Mutations in a 64-residue minibinder against the small ribosomal subunit protein uS8

The target is the small ribosomal subunit protein uS8 from Candidatus Berkelbacteria, possibly only one domain of it.

Target sequence: MVNDPIANLLNNLRNGYASRKIEIDIKKSRLLLNLLKVFKKYKYIEDFKLNENKKSISITLAYNEQDGAIHSVKQISKPSRRVYVNASKIPYPKNGRGIIIITTPEGLMAHYEAKKKHIGGELICEVE

Starting binder sequence: SSEEKVEAHEKEYLKMTKGMVKFMKRKGFSREEIIEMVKTYYMDKGLSEEQAERYARRAVKRFA

Predicted structure:
Amino acid sequence: MVNDPIANLLNNLRNGYASRKIEIDIKKSRLLLNLLKVFKKYKYIEDFKLNENKKSISITLAYNEQDGAIHSVKQISKPSRRVYVNASKIPYPKNGRGIIIITTPEGLMAHYEAKKKHIGGELICEVE
Amino acid sequence: SSEEKVEAHEKEYLKMTKGMVKFMKRKGFSREEIIEMVKTYYMDKGLSEEQAERYARRAVKRFA
Repeated sequence: MVNDPIANLLNNLRNGYASRKIEIDIKKSRLLLNLLKVFKKYKYIEDFKLNENKKSISITLAYNEQDGAIHSVKQISKPSRRVYVNASKIPYPKNGRGIIIITTPEGLMAHYEAKKKHIGGELICEVE
Repeated sequence: SSEEKVEAHEKEYLKMTKGMVKFMKRKGFSREEIIEMVKTYYMDKGLSEEQAERYARRAVKRFA
């Protein structure tokens, strides 16, 4: 199995929401902390925190009554195939709903933020 | 007429962003945040900043 911490996070989010969990734990990494900041900004999770051991992150999932905040999530760049685009080639979400998260020289951000700044980068995932 | 062509052009663009506006409103984003996202989309499609802002505000007013 290819070691892919982004894929692991996205799978845990999918499974956590499908099981209607309130909180999930993942292994800490700086990349995942930065990615979770974007998920929180766009209200796909309620909160996250470093656990007291500083080795794991607790993620509080967001629900609107019975519906989880993430309807779907799809990884775009994988270890086996990275997807880089310039600003003009940044795609929009398939149904006009949600965001595409991009790694840029200025940090992780949503597709429309990168387009506004006229910067390209690596496409990480699409979240609805 | 020229007025009819402007209305058809605007209607086409508003249709493009209906889903985006409704989704972001349901997520609880502010009116101004949604307008900024829609405006960015319209400018990427070739609209001037002024026209993009006008259409974005109309889209948010109609669908949010």

The structures here are computed models, and each effect on binding is likewise a computational call, based on how a structure prediction model judged the interface; nothing was measured.

The first candidate carried M37F/T40I, two mutations on the binder's second helix. It is predicted to bind better than the starting design and became the best design so far. Met37 had packed against the target's Tyr112, and Phe37 did the same. Thr40 had rested on the target's Lys116, and Ile40 kept that contact too. Elsewhere, the binder's Asp44 lost its packing against Lys115. The same target residues were touched before and after, so the gain may come from larger, more greasy side chains covering them more fully. The two mutations arrived together, and their shares cannot be separated.

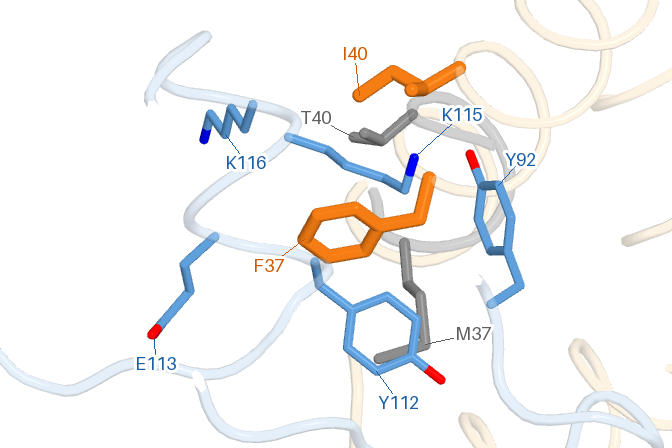
Close-up of M37F/T40I, with the old side chains in gray, the new ones in orange and the target's residues, including Tyr112, Lys115 and Lys116, in blue. Only one of the repeated predictions is pictured each time, with dashes for its possible hydrogen bonds; the discussion ignores those that don't recur across predictions.

The next candidate had F23Y, on the first helix. It ranks lower than the best design so far, which stayed as it was. Phe23 had packed against the target's Tyr44, Arg97 and Gly98. Tyr23 kept Arg97 and Gly98, added packing on Glu128, and exchanged its packing on Tyr44 for a hydrogen bond to that residue. On paper this looks like a fair trade. One plausible reading is that the added hydroxyl, a polar group in a largely packed spot, cost more than its hydrogen bond returned.

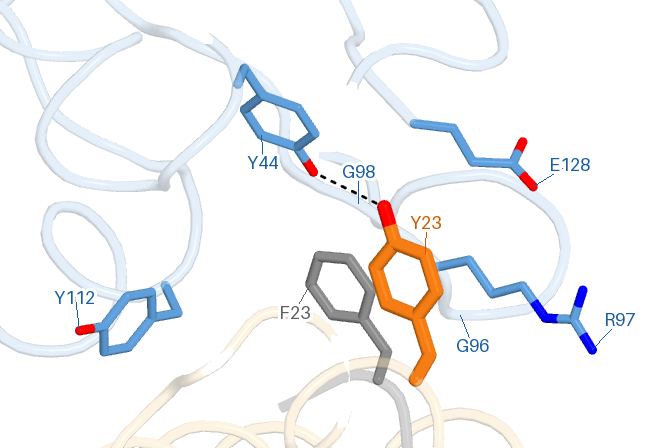
Close-up of F23Y beside the target's Tyr44, Arg97, Gly98 and Glu128.

Y41F, on the second helix, made the reverse exchange, tyrosine to phenylalanine. This candidate is predicted to bind far better, and it became the best design so far. Tyr41 had packed against the target's Tyr92, and Phe41 packed there as well. The modelled change lay mostly elsewhere: the binder's Met16, on the first helix, now packed against Tyr92, Asn95 and Gly96. The hydroxyl of Tyr41 had shown no polar partner on the target, so its removal probably gave up little and left a greasier surface against Tyr92.

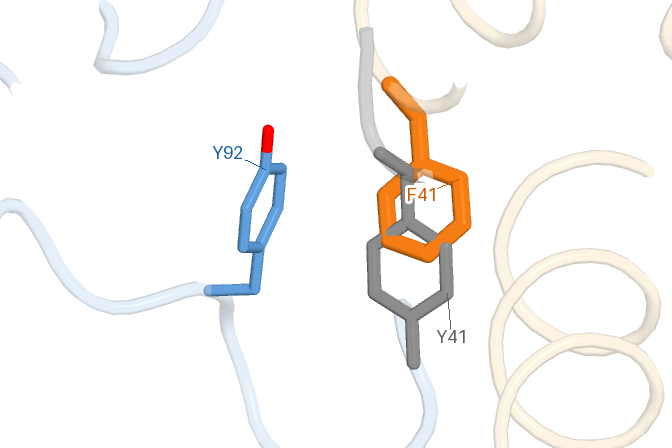
Close-up of Y41F beside the target's Tyr92.

G19L put a bulky side chain on the first helix where there had been none. The candidate is expected to bind worse, and the mutation was not kept. Gly19 had made only slight contact with the target's Asn95, Gly96 and Arg97, whereas Leu19 packed firmly on Asn95. Asp44 also gained packing on Tyr92, but Met16 lost its own packing there. New contact at one position therefore came with a loss at another, perhaps because the larger side chain crowded a place that suits a small residue.

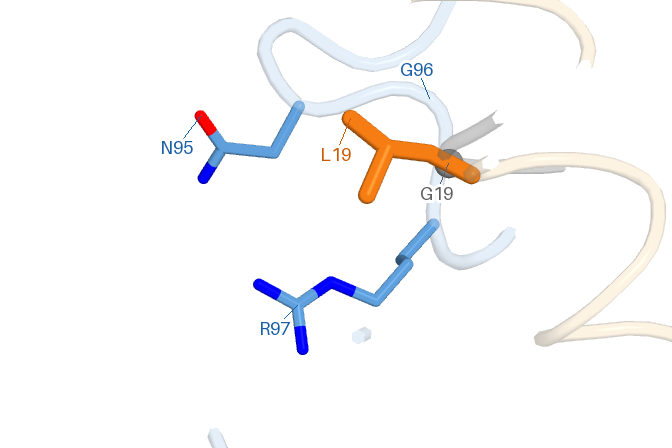
Close-up of G19L beside the target's Asn95, Gly96 and Arg97.

D44E, on the second helix, kept the negative charge and lengthened the side chain by one carbon. It is predicted to hurt binding badly, so the best design so far was unchanged. Asp44 had formed a salt bridge with the target's Lys115, packed against it, and made a hydrogen bond to Tyr92. Glu44 retained the salt bridge and the hydrogen bond, and packed on Tyr92 instead of Lys115. Glu36 gained packing on Lys116. Against that, Met16 lost all its packing on Tyr92, Asn95 and Gly96. The extra length may be poorly accommodated here, since the charge itself was preserved.

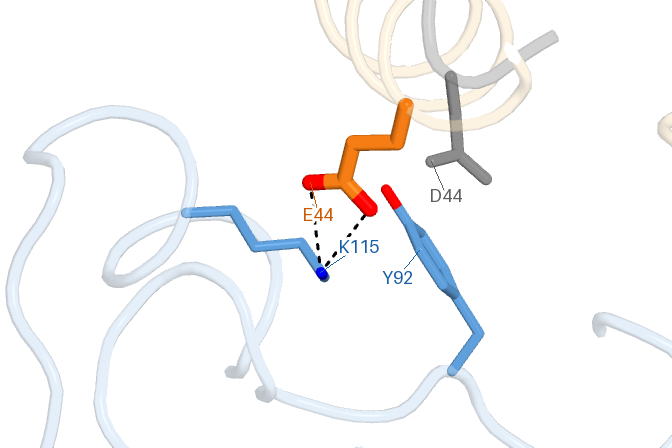
Close-up of D44E beside the target's Tyr92 and Lys115, with the old binder laid onto the new pose.

M24F, on the first helix, came next. This candidate ranks far higher than its predecessor and became the best design so far. Met24 had packed against the target's Tyr112; Phe24 kept that contact and added Gly98. Neighboring contacts filled in as well, with Phe23 reaching Glu128, Phe29 reaching Lys43 and Asp44 packing on Tyr92. A broad aromatic ring is well suited to lying against a tyrosine and a glycine, which offers a likely reason for the gain.

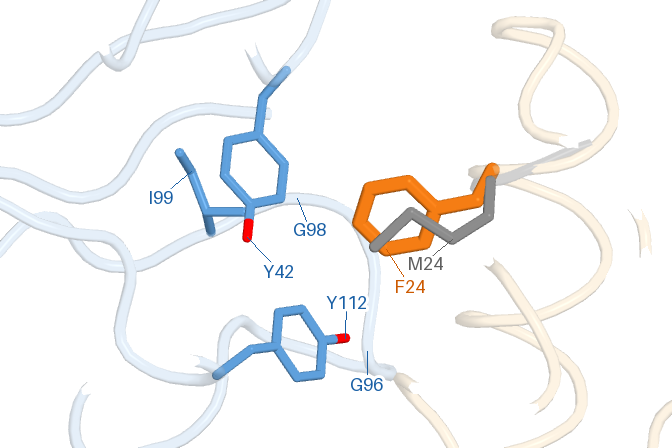
Close-up of M24F beside the target's Gly98 and Tyr112.

The following candidate combined K27F, at the end of the first helix, with F29W, in the loop just after it. It is predicted to bind far worse, and neither mutation was carried forward. Lys27 had made hydrogen bonds through its side chain to the backbone of the target's Lys43 and Ala69, and had packed on Tyr44. Phe29 had packed on Tyr42 and Lys43. In the new model neither replacement settled into a position that could be trusted. Phenylalanine cannot supply the hydrogen bonds lysine made, which may be part of the story, but the pair does not show which mutation did the harm.

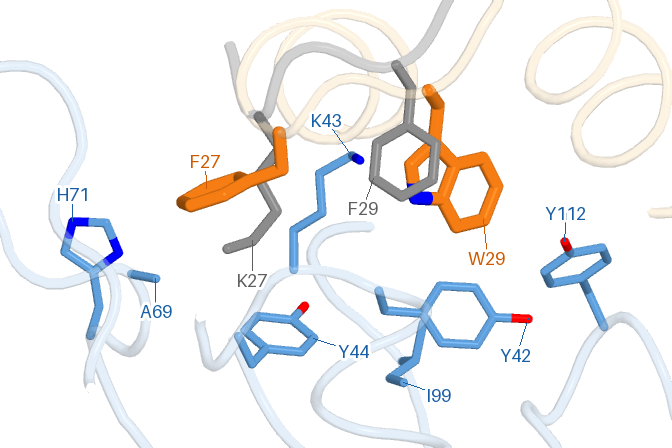
Close-up of K27F/F29W beside the target's Tyr42, Lys43, Tyr44 and Ala69.

M20F, on the first helix, placed a phenylalanine one turn before Phe24. Here the prediction is much weaker binding, and the methionine stayed. Met20 had packed against the target's Gly96 and Tyr112. Phe20 held on to Gly96 and picked up Tyr92, but lost Tyr112, while Asp44 lost its packing on Tyr92. The stiffer, bulkier ring was perhaps harder to fit than the flexible methionine.

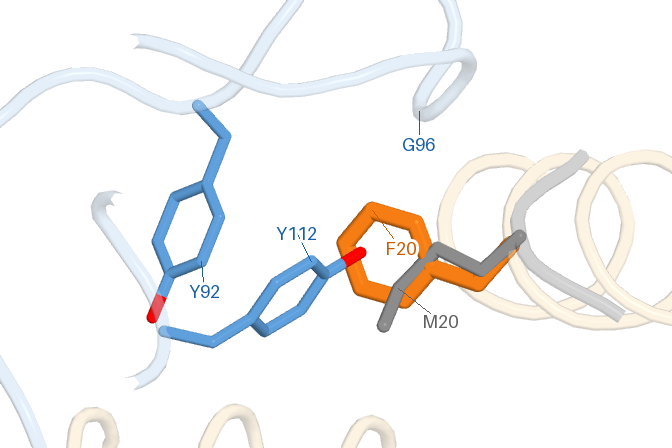
Close-up of M20F beside the target's Tyr92, Gly96 and Tyr112.

Another candidate joined F37Y and D44E, both on the second helix. It ranks far lower than the best design so far, which was retained. Tyr37 packed against the target's Tyr42 and Tyr112 exactly as Phe37 had. Glu44 kept its salt bridge with Lys115 and its packing on Tyr92 and Lys115, but lost the hydrogen bond to Tyr92. Met16 again lost Tyr92, Asn95 and Gly96. That pattern resembles the earlier D44E result, so the longer acid is a reasonable suspect, though this pair alone cannot say what F37Y contributed.

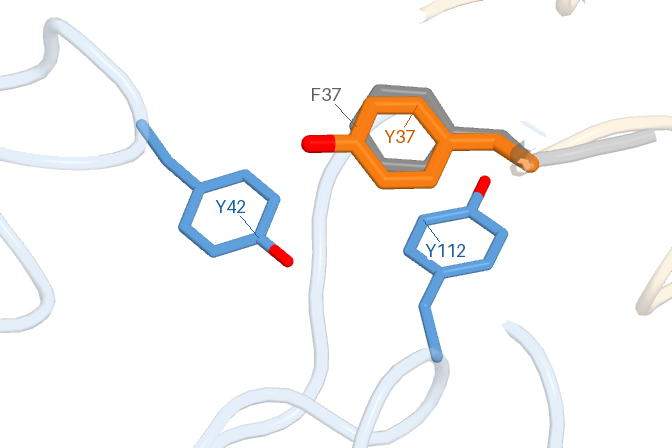
Close-up of F37Y, from the F37Y/D44E candidate, beside the target's Tyr42 and Tyr112.

E36I replaced a charged residue on the second helix with a greasy one. The candidate is predicted to bind about as well as before, and the best design so far kept its glutamate. Glu36 had formed a salt bridge with the target's Lys116, and Ile36 made no lasting contact with the target at all. Losing an attraction between opposite charges might have been expected to matter. That it hardly registered suggests this salt bridge adds little, as can happen when charges sit in reach of water.

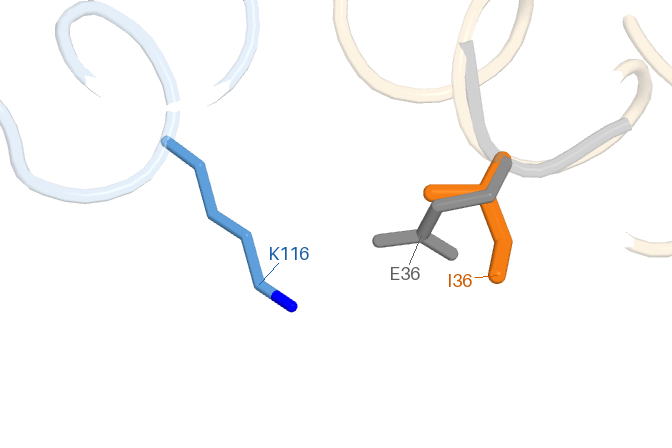
Close-up of E36I beside the target's Lys116.

D44E then appeared alone on the design that already carried Phe24. It is again expected to hurt binding severely, and Asp44 remained. The contact changes matched those seen when F37Y was also present: the salt bridge with the target's Lys115 survived, the hydrogen bond to Tyr92 disappeared, and Met16 lost Tyr92, Asn95 and Gly96. D44E is therefore enough by itself for a large predicted loss, and the likeliest reason is still the added length, as the charge did not change.

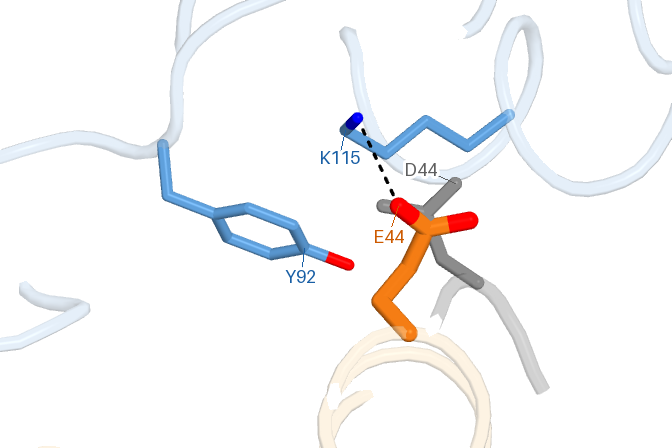
Close-up of D44E, made alone, beside the target's Tyr92 and Lys115.

K27W returned to the end of the first helix, this time with Phe29 left in place. The candidate is predicted to bind far worse, so the lysine stayed. Trp27 packed on the target's Tyr42 and Lys43, but the hydrogen bonds from Lys27 to the backbone of Lys43 and Ala69 were gone, as was its packing on Tyr44. Around it, Phe23 gave up Tyr44 and Glu128 for Ile99, and Met20 lost Tyr112. Phe29 gained Tyr112 and Ile40 gained Lys115. The new packing evidently did not compensate, perhaps because tryptophan cannot replace both of the lysine's hydrogen bonds.

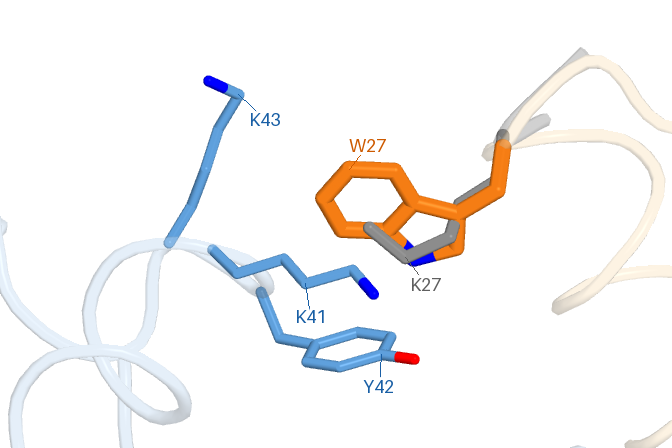
Close-up of K27W beside the target's Tyr42 and Lys43, with the old binder laid onto the new pose.

E36L/K45Y changed two charged residues on the second helix. Together they are predicted to weaken binding greatly, and neither was adopted. Leu36 only grazed the target's Lys116, where Glu36 had formed a salt bridge. Position 45 made slight contact with Tyr92 both before and after. Since E36I also lost that salt bridge with little effect, its loss does not readily account for so large a drop. The contacts leave this result unexplained, and the two mutations were not separated.

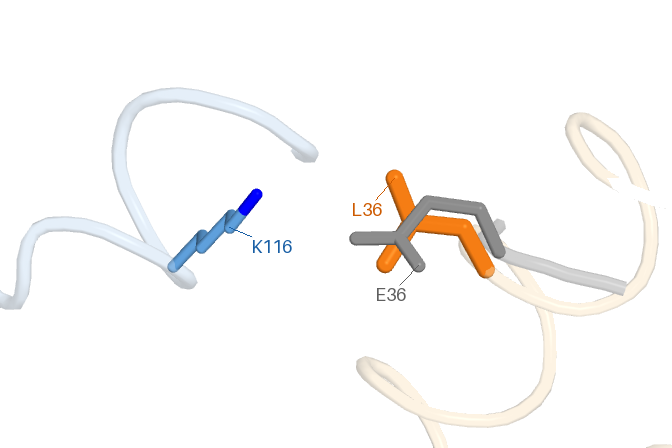
Close-up of E36L, from the E36L/K45Y candidate, beside the target's Lys116.

The next candidate paired F24M, on the first helix, with G28K, in the loop. It ranks lower than the best design so far, which kept Phe24 and Gly28. Met24 no longer held steady contact with the target, whereas Phe24 had packed on Gly98 and Tyr112. Lys28, like Gly28, just brushed Lys43. Nearby, Met20 lost Tyr112, Phe23 exchanged Glu128 for Ile99, and Phe29 lost Lys43, although the backbone of Lys27 gained a hydrogen bond to Lys43. Losing the aromatic ring fits the earlier benefit of M24F, but a second positive charge near Lys43 could also have contributed.

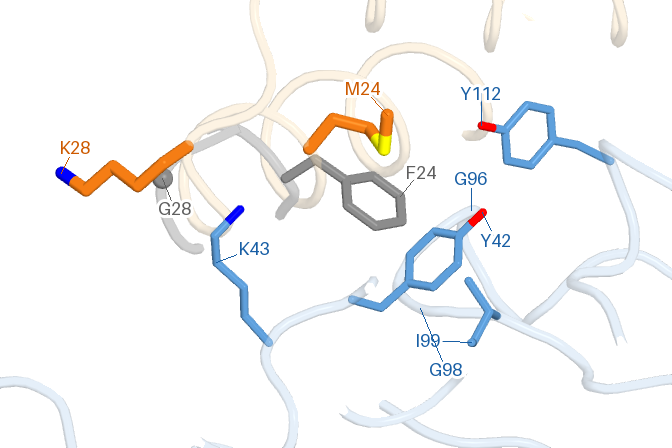
Close-up of F24M/G28K beside the target's Lys43, Gly98 and Tyr112.

F24H kept a ring at position 24, but a smaller and more polar one. The candidate is predicted to bind far worse, and the phenylalanine was retained. His24 touched the target's Gly96 and Tyr112 only lightly, in place of Phe24's packing on Gly98 and Tyr112, and Phe23 lost its packing on Tyr44. A ring alone seems not to be enough here; its size and greasiness probably matter too.

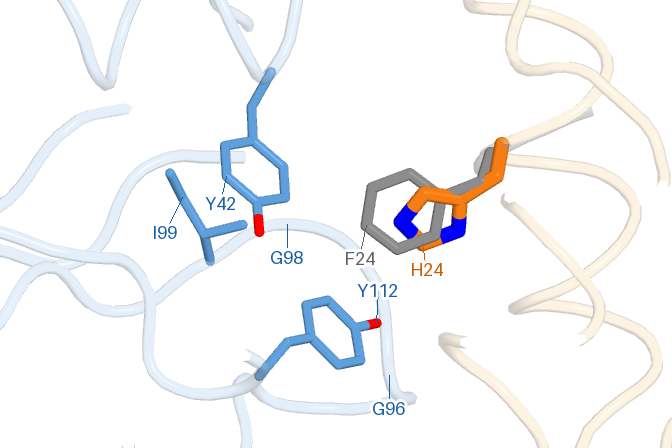
Close-up of F24H beside the target's Gly96, Gly98 and Tyr112.

I40K put a positive charge on the second helix. It is expected to damage binding heavily, and the best design so far stood. Ile40 had packed against the target's Tyr112 and Lys116. Lys40 had no position the model could place with confidence. With the target's Lys115 and Lys116 close by, repulsion between like charges is a likely cause, along with the loss of a greasy side chain.

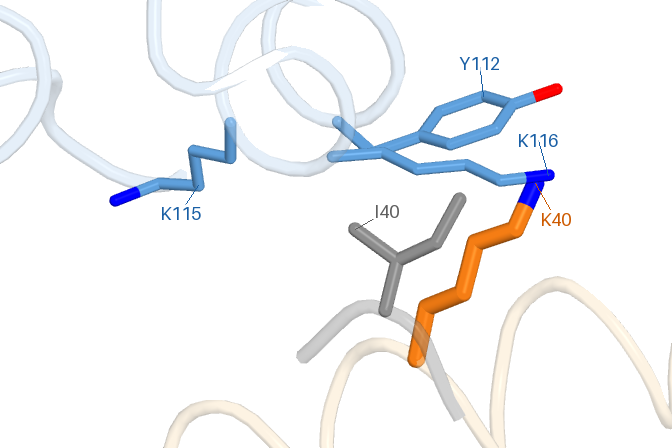
Close-up of I40K beside the target's Tyr112, Lys115 and Lys116.

The best design overall is therefore the one carrying M37F/T40I, Y41F and M24F, and it is predicted to bind far better than the starting design.

Best binder sequence: SSEEKVEAHEKEYLKMTKGMVKFFKRKGFSREEIIEFVKIFYMDKGLSEEQAERYARRAVKRFA

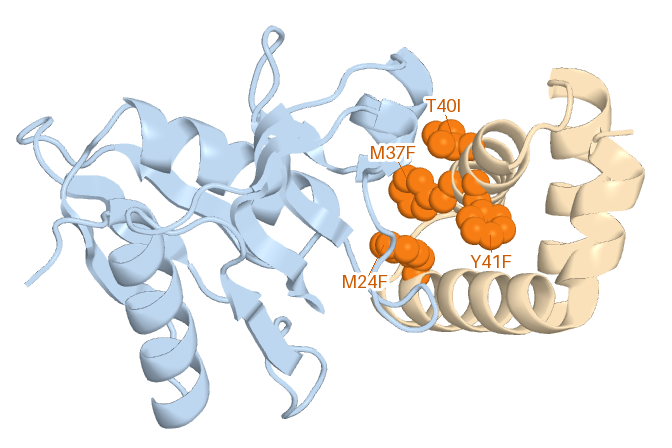
The whole complex, with the target in pale blue, the binder in pale orange and the side chains that differ from the start shown as orange spheres.

Overall, the predictions favor a binder that lays two helices of mostly greasy side chains over the target's tyrosines and the loop from Asn95 to Gly98. On the first helix, position 24 favors phenylalanine against Gly98 and Tyr112; histidine did far worse there, and methionine also trailed, though once alongside G28K. Position 23 favors phenylalanine over tyrosine, position 20 favors methionine over phenylalanine, and position 19 is better left as glycine than filled with leucine. Met16 contributes packing on Tyr92, Asn95 and Gly96 that vanished whenever Asp44 was lengthened.

On the second helix, position 41 favors phenylalanine over tyrosine against Tyr92. Position 40 calls for a greasy side chain and not a lysine, given the target's lysines nearby. Phe37 came in with Ile40, so its own value is less certain.

Polar groups earn their place where they have a definite partner. Lys27 is best kept for its hydrogen bonds to the target's backbone, since the aromatic replacements fared badly, one of them together with F29W. Asp44 suits Lys115 and Tyr92, and the longer glutamate does not substitute for it. Glu36 looks more dispensable, as isoleucine did about as well, though the poor result for E36L/K45Y advises some caution. What the predictions disfavor is added bulk where the fit is already close, positive charge beside Lys115 and Lys116, and giving up an established hydrogen bond for extra packing.